Engineer: Which surface of the target, a PqqD family protein from Phycisphaerae, does this minibinder cover?

Target sequence: MRPPSWTSCDAEIVVPPRRDDLMEETLDGELIFSDPNDGSVFHLNDTAIAVWRHCDGRTNTHAIAAAFTQRWEVTPDVALDDVEQVVTLLAESGLLQTKGRRS

Starting binder: RIPIRDWAYARLARLRDRSGREIYVLLLYDRNDRALGLFTAPERPSDEEMRRLLRADGAEPVIVIYGRDARRRLQ

Analyst: It lies across the target's strands, around Met23 to Ile32 and Val41 to Leu44, and a binder loop reaches over the neighbouring helices toward target Trp72 and Asp82. All the structures and binding outcomes here come from computation, with nothing measured. Each trial is compared with the parent, the best design up to that point.

Engineer: What happens with isoleucine in place of Leu74, in that binder loop?

Analyst: Predicted binding is essentially unchanged, so leucine stays. Both residues rest against the target from Gln70 to Glu73 and make a backbone hydrogen bond with its Arg71, a bond that needs no particular side chain.

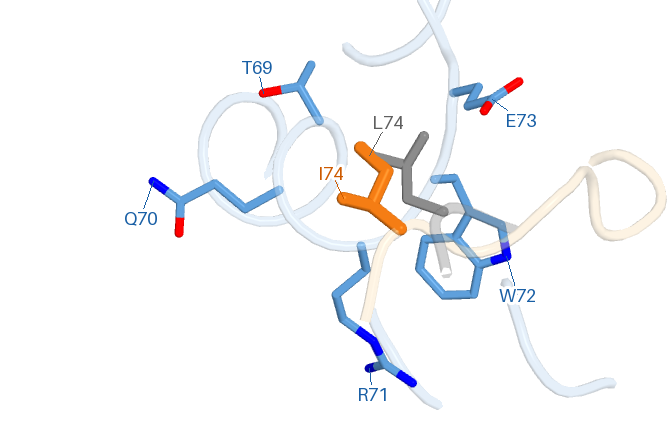
Isoleucine (orange) in place of binder Leu74 (gray), with target residues Thr69 to Glu73 in blue. Dashes in these pictures mark polar contacts in a single prediction; the text goes by what most predictions agree on, which may be fewer bonds.

Engineer: And leucine in place of Tyr66, earlier in the loop?

Analyst: That scores far below the parent. Tyrosine hydrogen-bonds to target His43 and lies against His43, Leu44 and Asn45. With leucine, no reliable binding arrangement emerges. It has neither the ring nor the hydroxyl, and either loss could matter.

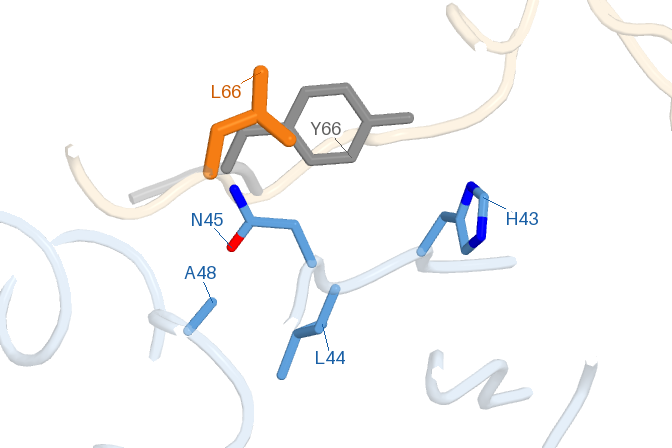
Leucine in place of binder Tyr66, beside target His43, Leu44 and Asn45.

Engineer: How does tyrosine in place of Ala70, in the same loop, fare?

Analyst: It is predicted to boost binding, and this design becomes the parent. Alanine touches only target Trp72. Tyrosine also reaches Thr47, Phe68 and Val74 and hydrogen-bonds to Asp82. The ring seems to fill a largely nonpolar space while its hydroxyl finds a partner, apparently outweighing a lost salt bridge between binder Arg68 and target Asp81.

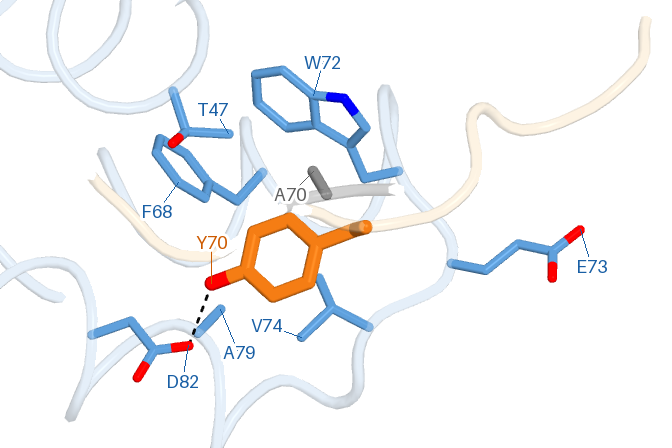
Tyrosine in place of binder Ala70, among target Thr47, Phe68, Trp72, Val74 and Asp82.

Engineer: With Tyr70 present, what about arginine in place of Leu74?

Analyst: Predicted affinity is about level, and the parent stands. Leu74 no longer has a consistent contact with the target in this parent, and arginine finds none either, which may be why the added charge matters so little.

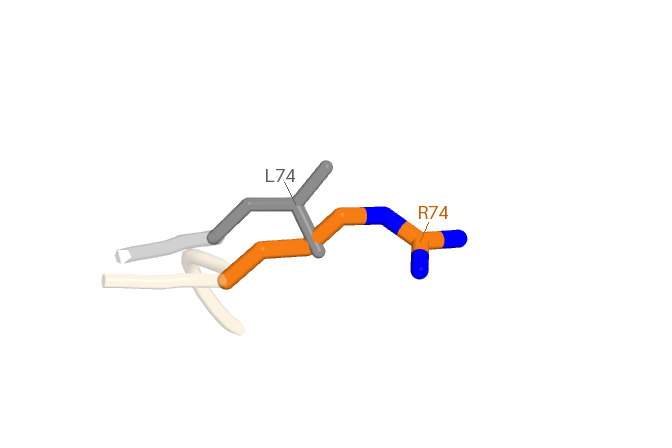
Arginine in place of binder Leu74, with no target residue near enough to be drawn.

Engineer: What does aspartate in place of Val64, in the binder's fourth strand, do?

Analyst: Predicted binding is much weaker. Either residue only grazes target His43, but binder Ala35 loses its contact with that histidine and binder Arg68 its salt bridge to target Asp82. A charge may be poorly tolerated between binder Ile63 and Ile65, whose backbones pair with the target's strand.

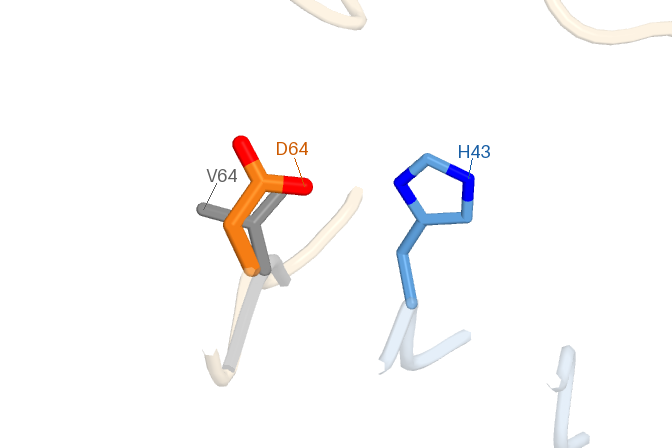
Aspartate in place of binder Val64, near target His43.

Engineer: And valine in place of Asp17, in the first strand?

Analyst: It scores well below the parent. Valine still touches target Met23, as aspartate does, but binder Leu15 and Ile23 come away from that methionine, and binder Arg18 loses its salt bridge to target Asp20. Aspartate may help shape the end of the strand and so position its neighbours.

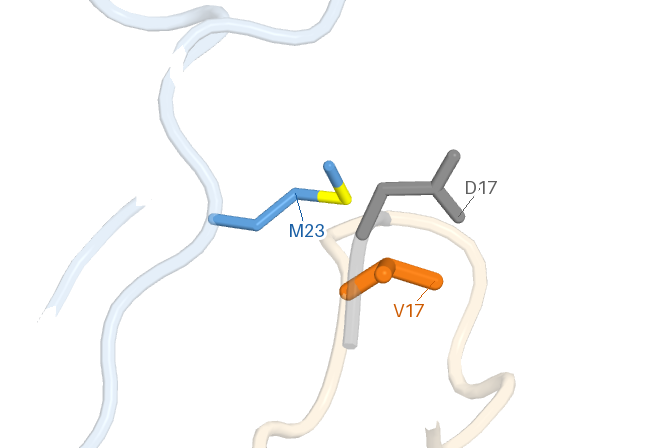
Valine in place of binder Asp17, next to target Met23.

Engineer: On the same strand, how does isoleucine in place of Leu15 compare?

Analyst: Predicted affinity is lower. Leucine nestles among target Met23, Glu24, Glu25, Ile32, Phe33 and Ser34, while isoleucine keeps only Glu25 and Ile32. The two are equal in size, so branching closer to the backbone probably spoils the fit.

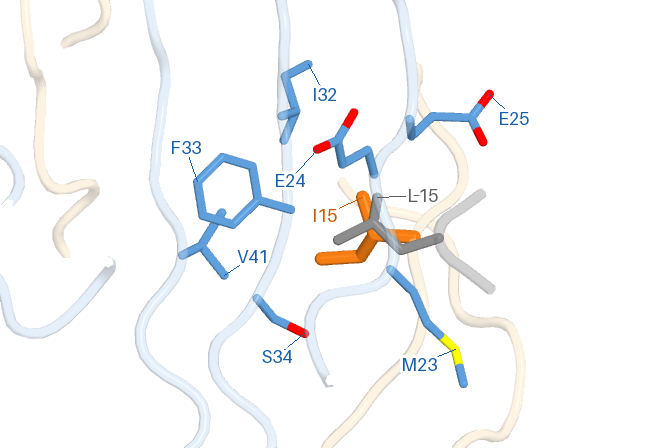
Isoleucine in place of binder Leu15, with target Met23 to Glu25 and Ile32 to Ser34.

Engineer: What about phenylalanine in place of Leu15?

Analyst: This mutation is also predicted to diminish binding. The ring keeps most of leucine's contacts but misses target Ser34. Binder Ile23 leaves target Met23, and binder Arg18 loses its bonds to target Asp20. The extra bulk may nudge those neighbours away, again suggesting that shape matters here.

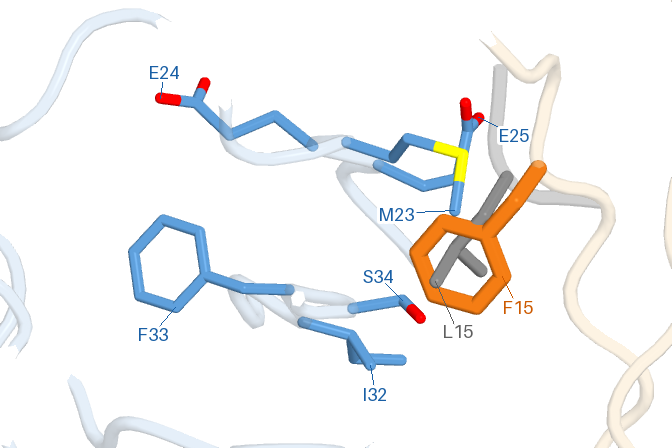
Phenylalanine in place of binder Leu15, with target Met23 to Glu25 and Ile32 to Ser34.

Engineer: Back in the long loop, what comes of serine in place of the binder's Arg71?

Analyst: Predicted binding is weaker. Arginine lies against target Glu73 and shares a backbone hydrogen bond with it, whereas serine makes no lasting contact. Serine could form that bond in principle, so the long, positive side chain may be what keeps the loop beside the glutamate.

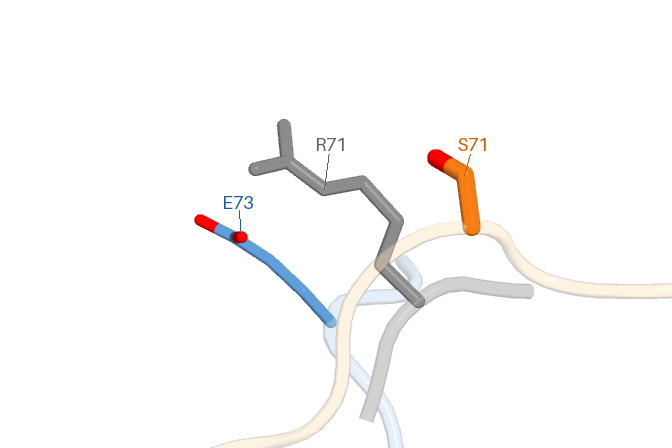
Serine in place of binder Arg71, near target Glu73.

Engineer: And histidine in place of Tyr66?

Analyst: It scores far below the parent. Yet histidine keeps the hydrogen bond to target His43 and the packing against His43, Leu44 and Asn45, so the contacts don't explain the drop. Taken with the leucine trial, it suggests a need for tyrosine's particular size and chemistry.

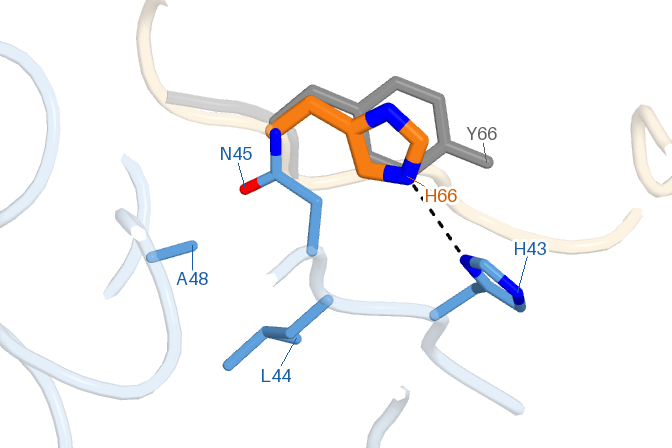
Histidine in place of binder Tyr66, beside target His43, Leu44 and Asn45.

Engineer: What happens with proline in place of Leu27, in the second strand?

Analyst: Predicted affinity is much lower. Leucine sits against target Ile32, and with proline the binder has no trustworthy placement on the target. Proline shortens the nonpolar side chain and removes a backbone hydrogen-bond donor, so it may disrupt the binder's own sheet as well as that contact.

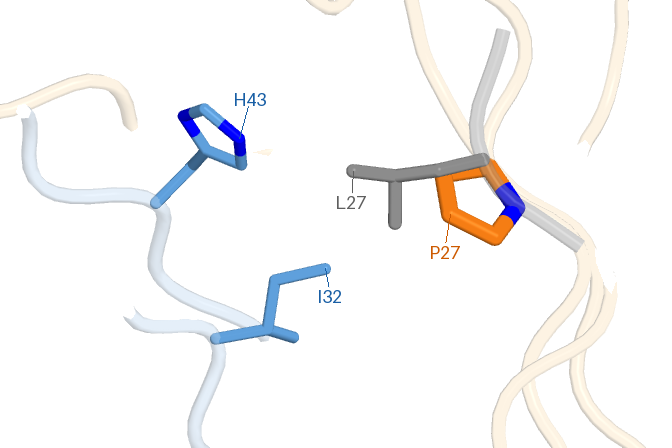
Proline in place of binder Leu27, with target Ile32 and His43.

Engineer: And proline in place of Val64, in the fourth strand?

Analyst: That scores above the parent and is carried forward. Like valine, proline only brushes target His43, but binder Val62 and Ile65 now both meet target Phe42. Farther off, binder Arg11 trades its salt bridge with target Asp28 for one with Glu30. Proline is uncharged, unlike the aspartate tried here, and its ring may hold the strand in a shape that suits the target.

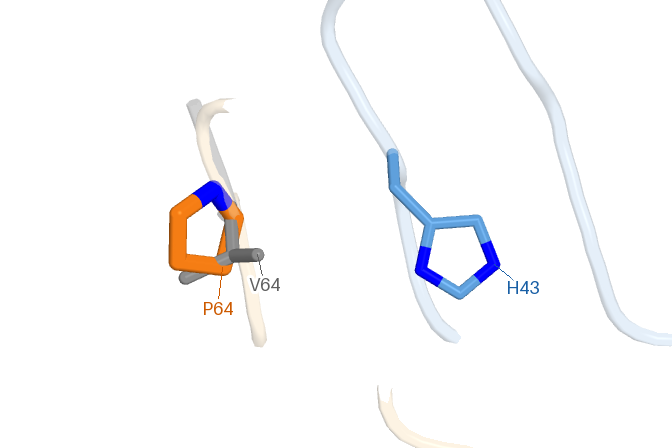
Proline in place of binder Val64, near target His43.

Engineer: With Pro64 in the parent, how does leucine in place of Arg16, in the first strand, fare?

Analyst: It is predicted to diminish binding sharply. Arginine makes a salt bridge with target Glu25 and a backbone hydrogen bond with Glu24. Leucine loses both and only skims the target from Leu22 to Glu24. This acidic edge appears to suit a positive side chain.

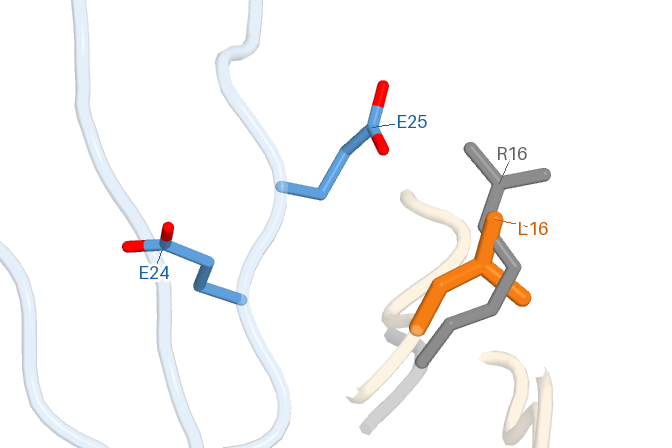
Leucine in place of binder Arg16, beside target Glu24 and Glu25.

Engineer: Next to it, what about proline in place of Leu15?

Analyst: Predicted binding is far weaker. Of leucine's broad patch on the target, proline retains only Glu25, and binder Arg16 loses its backbone bond to target Glu24. Proline probably both underfills the site and distorts the strand pairing.

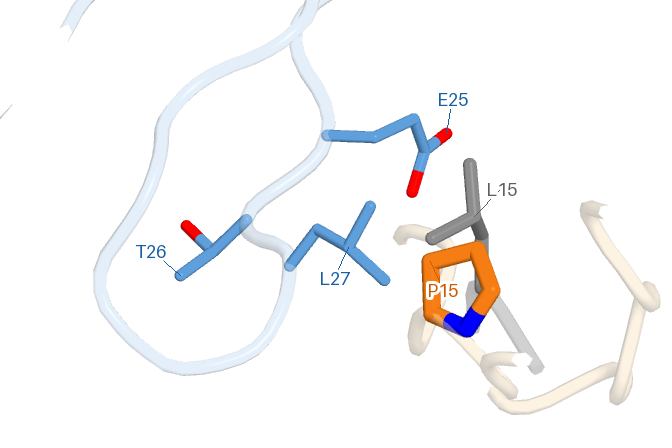
Proline in place of binder Leu15, with the old binder laid onto the new pose and target Glu25, Thr26 and Leu27 drawn.

Engineer: What does isoleucine in place of Glu22, in the second strand, do?

Analyst: It scores about the same as the parent and is not kept. Both side chains have only a glancing contact with target Met23. Binder Arg21 now touches that methionine, with no evident benefit.

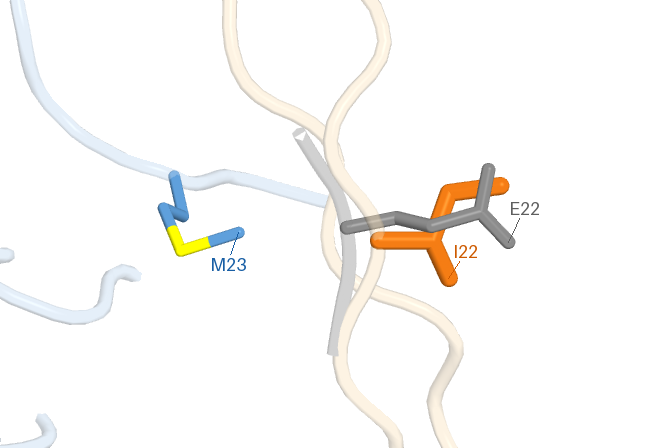
Isoleucine in place of binder Glu22, near target Met23.

Engineer: And alanine in place of Leu38, in the third strand?

Analyst: Predicted affinity is higher, so this becomes the parent. Alanine still touches target Val41, as leucine does. Binder Ala35 gains a backbone hydrogen bond to target His43, binder Val62 now meets His43 too, and binder Arg14 gains a backbone bond to target Glu25. The smaller side chain may let the sheets settle closer, although binder Gly67 loses its bond to target Thr47 and binder Arg68 its salt bridge to target Asp82.

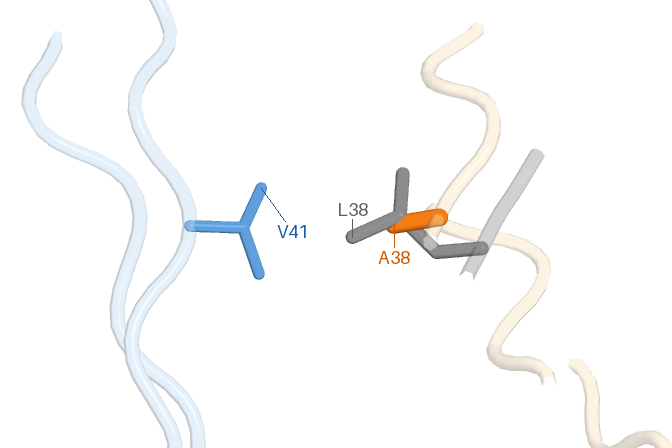
Alanine in place of binder Leu38, against target Val41.

Engineer: Which design comes out best overall?

Analyst: The one combining tyrosine in place of Ala70, proline in place of Val64 and alanine in place of Leu38. It scores far above the starting binder, and its interface is predicted with confidence.

Final binder: RIPIRDWAYARLARLRDRSGREIYVLLLYDRNDRALGAFTAPERPSDEEMRRLLRADGAEPVIPIYGRDYRRRLQ

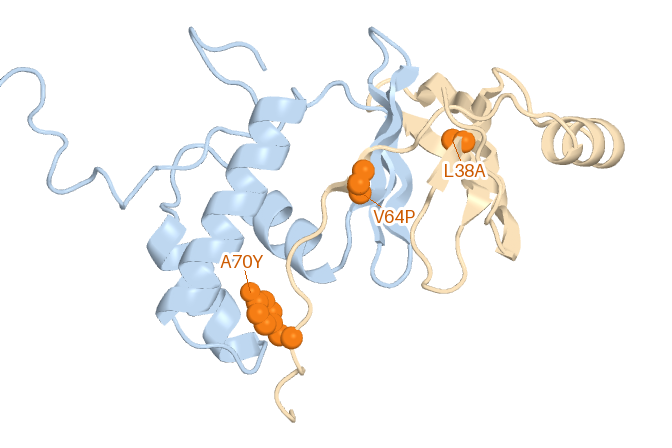
The whole final complex, with the target pale blue, the binder pale orange and side chains that differ from the start as orange spheres.

Engineer: So what does this target want from a binder?

Analyst: The predictions favor backbone pairing along its exposed strands, with binder Ile63 and Ile65 running beside target Val41 to His43, and binder Arg16 beside target Glu24. They favor leucine at binder position 15, between target Met23 and Ile32, with binder Leu27 also covering Ile32. In the binder's loop they favor Tyr66 against target His43, and Tyr70 reaching past target Trp72 to Asp82. Arginine is preferred at binder positions 16 and 71, near target glutamates, as are Asp17, a rigid, uncharged proline at 64 and a small side chain at 38.

On the binder, the predictions argue against proline at 15 or 27, isoleucine or phenylalanine at 15, valine at 17, aspartate at 64, leucine or histidine at 66, and giving up Arg16 or Arg71. Positions 22 and 74 tolerate the mutations tried, so the modelled gains lie in filling the space beside target Trp72 and fitting closely along target Val41 to His43.